# Side chains at a minibinder interface with Mpal_0949

The target is the UPF0179 protein Mpal_0949 from Methanosphaerula palustris.

Target sequence: MAEIKSKVTLIGAMLARPGLEFIYEGELPACEQCKVRKACNNLKVGRKYRVLSIRATVHGCSVHLNGACAVEIVESPMVGLIKADLAIANSRILPDLSCTQSECKSYPLCHPDGVVSGERYMVSEVLGNAPDHCDKGRSLKLVELLPI

Starting binder: NRVKRLIRRYINETGNKLFAENLEEKKFSEESLKELYKGMRRAGFSKSETLLVVRYLRRKYLQ

The predicted pose of the binder on its target:
Amino acid sequence: MAEIKSKVTLIGAMLARPGLEFIYEGELPACEQCKVRKACNNLKVGRKYRVLSIRATVHGCSVHLNGACAVEIVESPMVGLIKADLAIANSRILPDLSCTQSECKSYPLCHPDGVVSGERYMVSEVLGNAPDHCDKGRSLKLVELLPI
Amino acid sequence: NRVKRLIRRYINETGNKLFAENLEEKKFSEESLKELYKGMRRAGFSKSETLLVVRYLRRKYLQ
């Protein structure tokens, strides 16, 4: 059983709450000279995180009203669609993000937040059938994915 | 409308002073829209919600 690896980061104090999920997309230019820049930007680009708890520490912030507060986070599980023949619990897969059918009802699940192109993920659970038809006619299954 | 509700939600949930100032002054650039994208994603907005706002502001204030 994999250990849960948590870390501390800073996020805007007004948005900090347990259960908040967010995607880190890189540093803001406004933060280049900030004294806590590294503490706000100790995350991996494209990855999905979930807030576990809020710490009392608050720092001044030139971007966020009321500053930034320390939170405990983990990398969040992701839910997405993969080819049915790959949907095997505890297997490792390379998600196929090549479909460009952006108006397909399944598109958001075929391109789940937190899944980065070219990276492998563990299928932690097979959740069931796809909720909508694939516009390309693929046989897809809904799965939970974990970063490796 | 939906885009305006998303913008209001973003300001209210984040307290982003820089974005609020840019909106009030109607000053946007490609760089500030990249910053908005990062900020909205970090605040938990979906990719589609974020792109809806970014494209609206690009269309309205850049061209």

All structures and binding effects described here are computed, not measured.

## The binder's loops and nearby helices

The thing to know about G15N is that it is predicted to weaken binding greatly relative to the starting design. Binder Gly15 lies in a loop and makes a backbone hydrogen bond with target Leu65. With asparagine, the binder cannot be placed reliably. The loop may favor glycine's flexibility, though an uncertain structure cannot establish this. Gly15 stays.

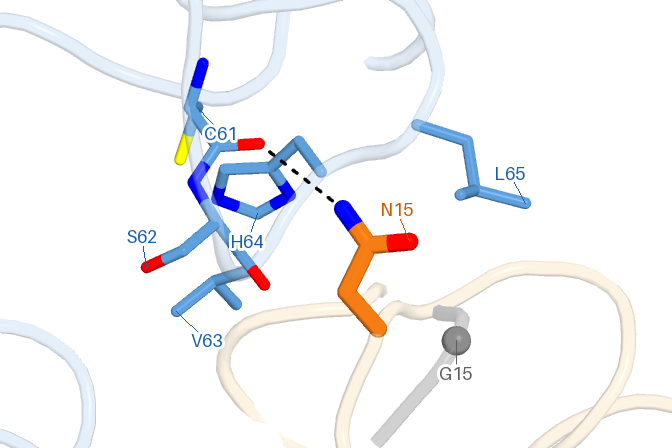
G15N, with the old binder laid onto the new pose, the old side chain gray, the new one orange and target Cys61 through Leu65 blue. In every panel, a dashed line is a polar contact in that particular model; the text follows the consensus of the predictions, so the two can differ.

The predicted effect of G44S on affinity is strongly detrimental. Gly44, in another binder loop, only grazes target Glu21 and Phe22. Serine adds a hydrogen bond to the Glu21 backbone, but binder Thr14 loses contact with target Leu15, and binder Arg42 trades its hydrogen bond with target Asn41 for one to the Leu10 backbone. The local gain apparently costs more elsewhere, so Gly44 is retained.

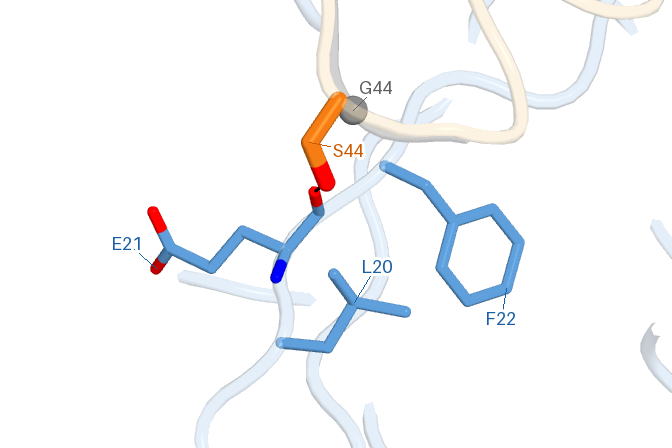
G44S beside target Leu20, Glu21 and Phe22.

If the binder is given F19L, it is expected to bind far worse. Neither side chain at this helix 2 position makes a lasting target contact, so the contacts do not explain the result. The aromatic ring may support the binder's own fold, and it stays.

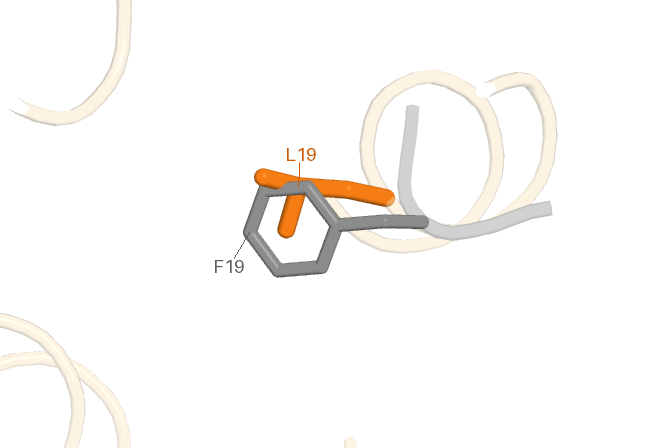
F19L, with no target residue close enough to draw.

If K38M is introduced, modelled binding weakens sharply. Lys38, on binder helix 3, lies against target Glu25 and Leu28 and hydrogen-bonds to the Glu27 backbone. Methionine offers a similar long chain without the charged amino group, and no dependable pose emerges. This acidic target loop probably needs lysine's polar tip, and Lys38 is kept.

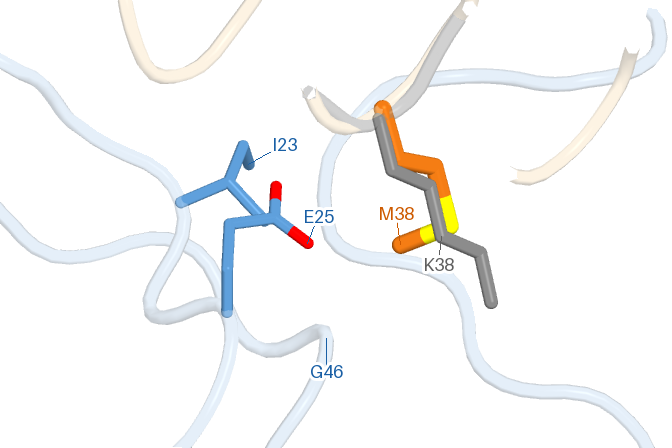
K38M, with the old binder laid onto the new pose and target Ile23, Glu25 and Gly46 shown.

## Around target Leu15 and the His64 loop

The candidate with T14S is a stronger predicted hit than the best design so far. Like threonine, serine at this helix 1 position rests against target Leu15 and hydrogen-bonds through its backbone to target His64. Nearby, binder Lys17 gains contact with target Ser62. Removing a methyl group may let this segment settle more closely against the target. T14S is carried forward.

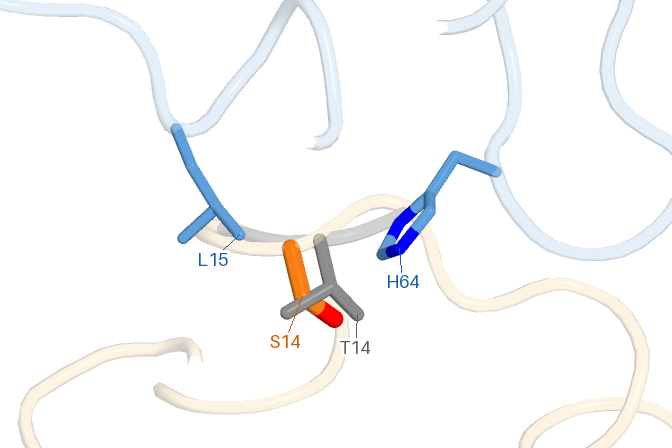
T14S beside target Leu15 and His64.

The thing to know about A43I is that it greatly weakens the computed interaction. Ala43, on binder helix 3, sits against target Leu15, whereas isoleucine meets target Val63 and His64 in a shifted pose. Binder Ser14 loses both its contacts, and binder Gly15 switches its backbone partner from target Leu65 to Val63. Although binder Arg42 gains packing, the branched side chain seems too bulky for the original arrangement. Ala43 stays.

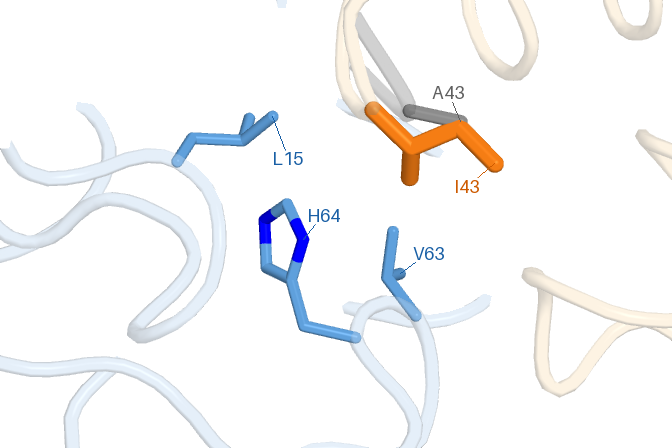
A43I, with the old binder laid onto the new pose and target Leu15, Val63 and His64 shown.

Little effect on affinity is expected from L18Y. On binder helix 2, leucine contacts target Val63, while tyrosine reaches target Ala30 instead. Elsewhere, added packing, including binder Lys17 against target His64, accompanies the loss of a hydrogen bond from binder Arg42 to the target Gly26 backbone. These exchanges may cancel out, and Leu18 remains.

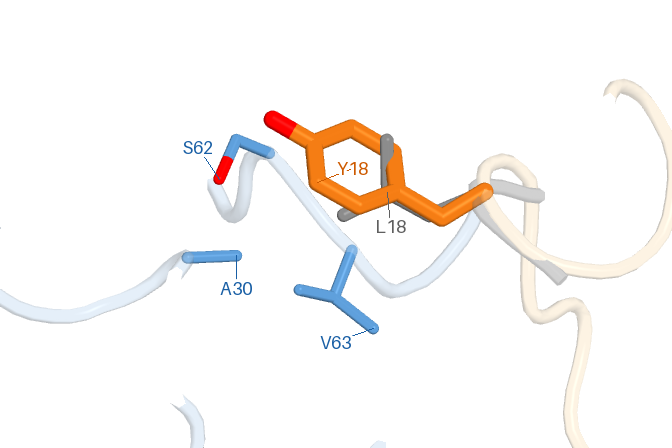
L18Y with target Ala30, Ser62 and Val63.

Given G15Y, the binder is predicted to bind slightly worse. Tyrosine preserves the loop's backbone bond with target Leu65 and adds packing against target Met14 and Leu65, but binder Ser14 loses target Leu15 and binder Arg42 changes partners. The ring's packing may repay part of the cost of replacing glycine, as asparagine apparently cannot. Gly15 is kept.

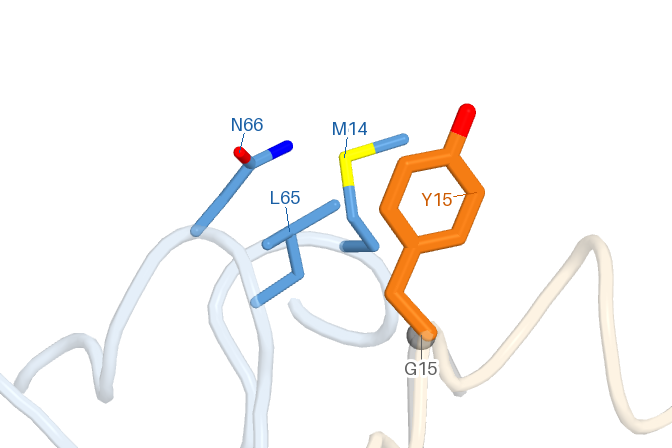
G15Y beside target Met14, Leu65 and Asn66.

## Around target Glu25 and Asp113

If R41H is introduced, predicted binding falls steeply. Arg41, on binder helix 3, shares a backbone hydrogen bond with target Ile23, lies across Ile23 and Glu25, and forms a salt bridge with target Asp113. The histidine candidate has no trustworthy pose. Shorter and mostly neutral, histidine probably cannot replace arginine's reach and charge, so Arg41 stays.

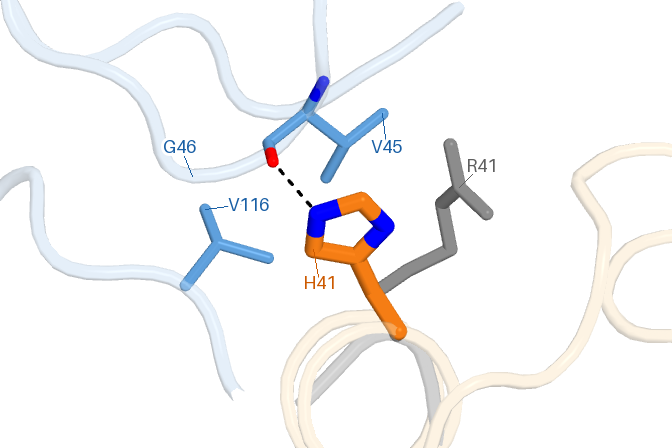
R41H, with the old binder laid onto the new pose and target Val45, Gly46 and Val116 shown.

The binder with Y37R is a stronger computed hit than the best design so far. Tyrosine on helix 3 simply leans against target Glu25, whereas arginine forms a salt bridge with it. Pairing opposite charges plausibly outweighs the contact lost between binder Lys17 and target Ser62. Y37R is carried forward alongside T14S.

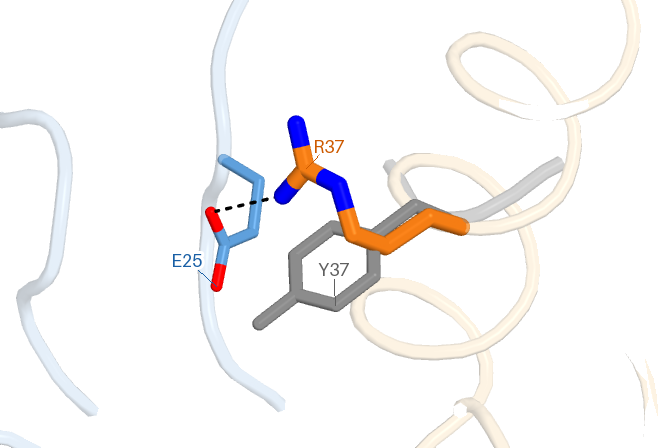
Y37R beside target Glu25.

The thing to know about K47E is that it severely weakens the modelled interaction. Lys47, on binder helix 4, only brushes target Asp113, yet glutamate leaves the binder's placement unresolved. Repulsion between the two carboxylates is a reasonable inference, since charges act beyond direct contact. Lys47 is retained.

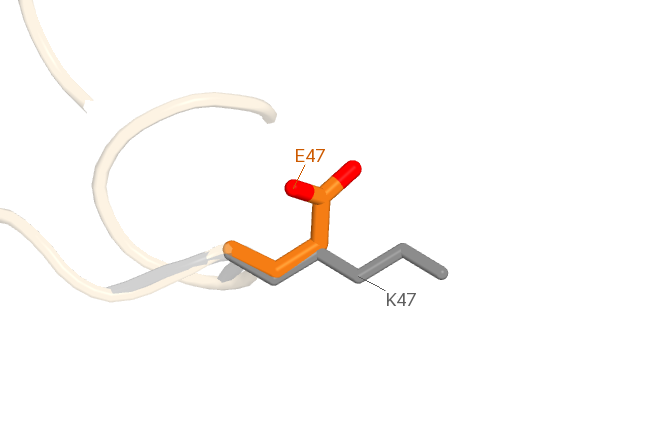
K47E, with the old binder laid onto the new pose and no target residue near enough to draw.

## The edges near target Met14 and Pro29

The expected effect of N12Q on affinity is negligible. Both amides at this helix 1 position make only glancing contact with target Met14, so the extra length seems to offer little. Binder Lys17 exchanges packing against target Leu65 for Ser62. The substitution is not kept.

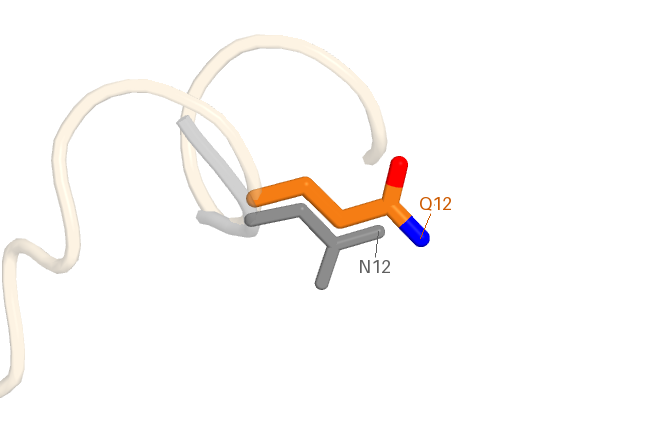
N12Q, with no target residue close enough to draw.

If the binder is given S32A, it is predicted to bind about as well as before. Neither residue at this helix 3 position holds a target contact. Binder Glu31 and Glu35 gain contacts with target Pro29 and Ala30, respectively, and binder Arg42 swaps a hydrogen bond, without evident net benefit. Ser32 stays.

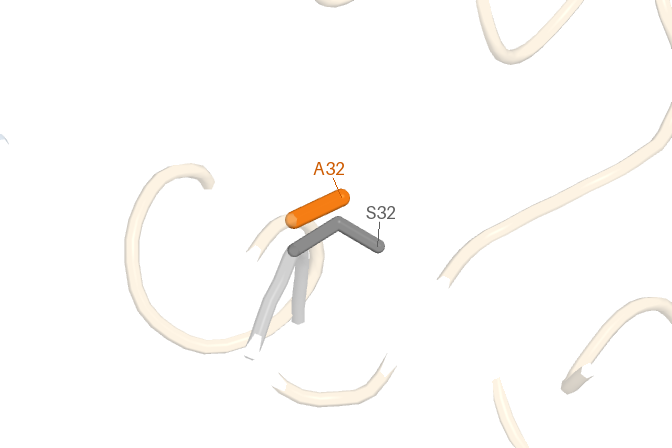
S32A, with no target residue near enough to show.

If E35V is introduced, computed binding stays about the same. Valine on helix 3 rests against target Pro29 just as glutamate does, and binder Arg42 gains a hydrogen bond to the target Cys40 backbone. A negative charge therefore seems dispensable for the Pro29 contact. Valine is not adopted.

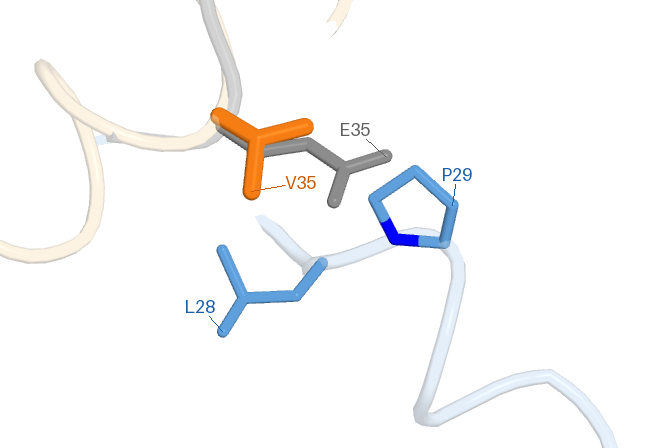
E35V beside target Leu28 and Pro29.

The candidate with E35D is a stronger predicted hit than the best design so far. Aspartate keeps glutamate's contact with target Pro29 and adds Leu28. Binder Arg42 releases target Asn41 and hydrogen-bonds to the backbones of target Leu10 and Cys40. A short polar side chain may fit this edge better, although shortness alone is insufficient, judging from valine. E35D is carried forward.

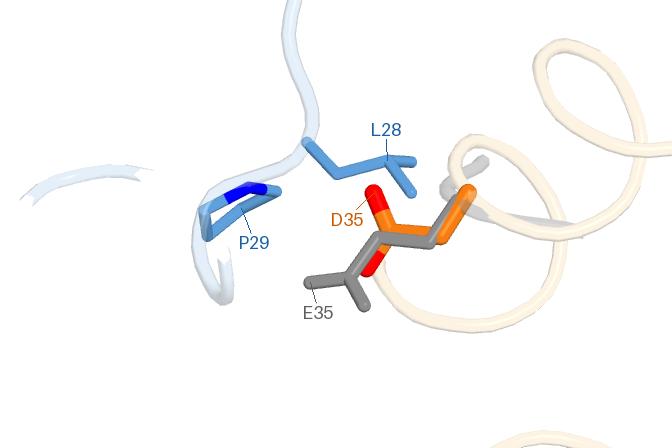
E35D beside target Leu28 and Pro29.

The thing to know about E31K is that it weakens the predicted interaction. Neither side chain at this helix 3 position engages the target consistently. Binder Arg42 regains target Asn41 but loses its bond to target Leu10 and its packing against Phe22. The effect may be indirect, with no local contact to explain it. Glu31 remains.

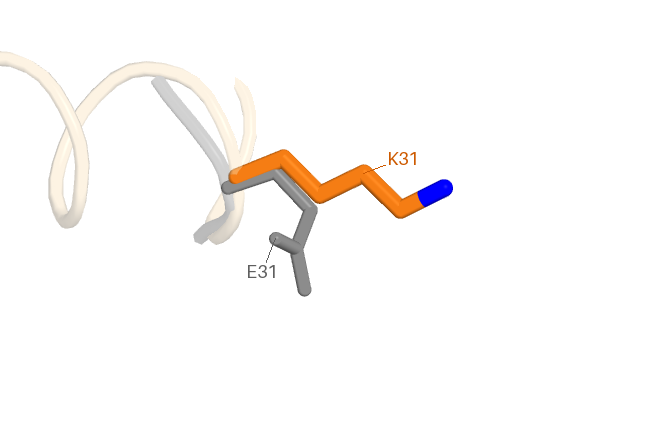
E31K, with no target residue close enough to draw.

## Along target Val63, His64 and Leu65

No appreciable effect on affinity is expected from A20I. Alanine on binder helix 2 has no persistent target contact, and isoleucine just skims target Leu65. Binder Lys17 gains packing against target Ser62 and Val63, while binder Leu18 loses Val63 and binder Asp35 loses target Pro29. The added bulk seems only to redistribute contacts, and Ala20 stays.

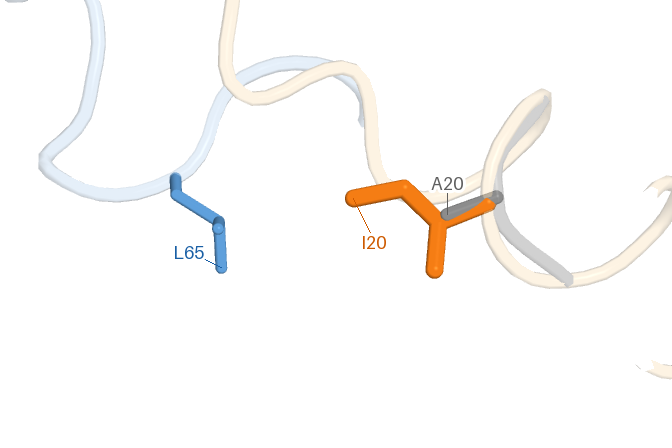
A20I near target Leu65.

Given S14W, the binder is expected to bind far worse. Serine on helix 1 fits against target Leu15 while its backbone bonds to target His64. With tryptophan there is no reliable pose, which suggests that the large indole ring has no room here. Ser14 is kept.

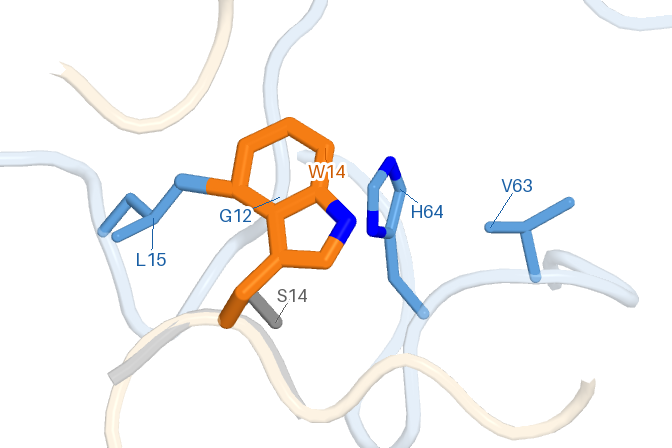
S14W with target Gly12, Leu15, Val63 and His64.

If S14I is introduced, predicted binding weakens greatly. Serine's contacts with target Leu15 and His64 again give way to an uncertain placement, and the substitution is dropped. Size offers a consistent reading of this position: serine does best, threonine is tolerated, and the larger isoleucine and tryptophan probably crowd the site.

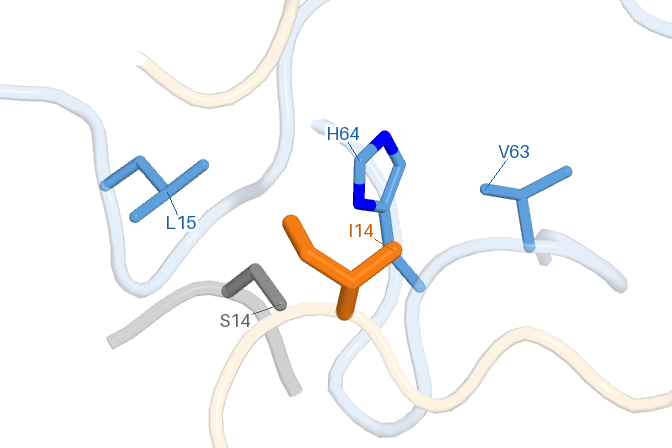
S14I with target Leu15, Val63 and His64.

## The whole interface

The best design overall combines T14S, Y37R and E35D, and its predicted binding is far better than that of the starting design.

Final binder: NRVKRLIRRYINESGNKLFAENLEEKKFSEESLKDLRKGMRRAGFSKSETLLVVRYLRRKYLQ

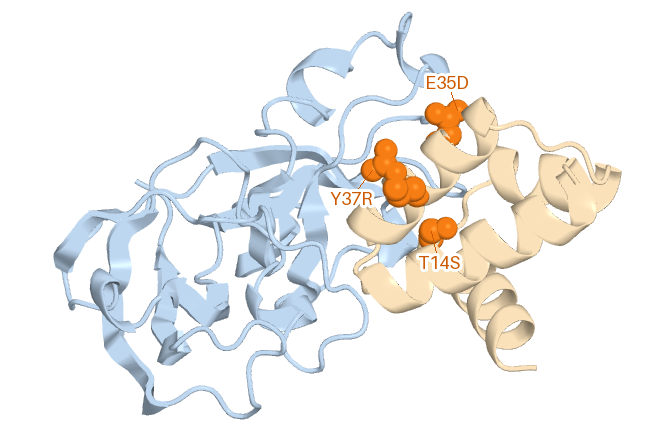
The final complex, with the target pale blue, the binder pale orange and the side chains that differ from the start as orange spheres.

The predictions favor long, positively charged side chains on binder helix 3. Arg37 pairs with target Glu25, Lys38 engages the target loop from Glu25 to Leu28, and Arg41 pairs with target Asp113. Binder Arg42 lies against target Phe22 and Tyr24 and bonds to the Leu10 and Cys40 backbones, though no candidate tests a replacement for it. Binder Arg41 and Arg42 also share backbone hydrogen bonds with target Ile23. At binder position 35, aspartate suits target Leu28 and Pro29 better than glutamate or valine does.

Around target Leu15 and the His64 loop, the predictions favor small binder residues: Ser14, Gly15 and Ala43. Backbone hydrogen bonds from binder Ser14, Gly15 and Lys17 hold the target loop, supported by packing from binder Lys17 and Leu18.

The predictions argue against bulk at binder positions 14 and 43, against replacing the loop residues Gly15 and Gly44, and against losing the positive side chains at 38, 41 and 47. They also favor keeping binder Phe19 and Glu31, which appear to matter even without a lasting target contact.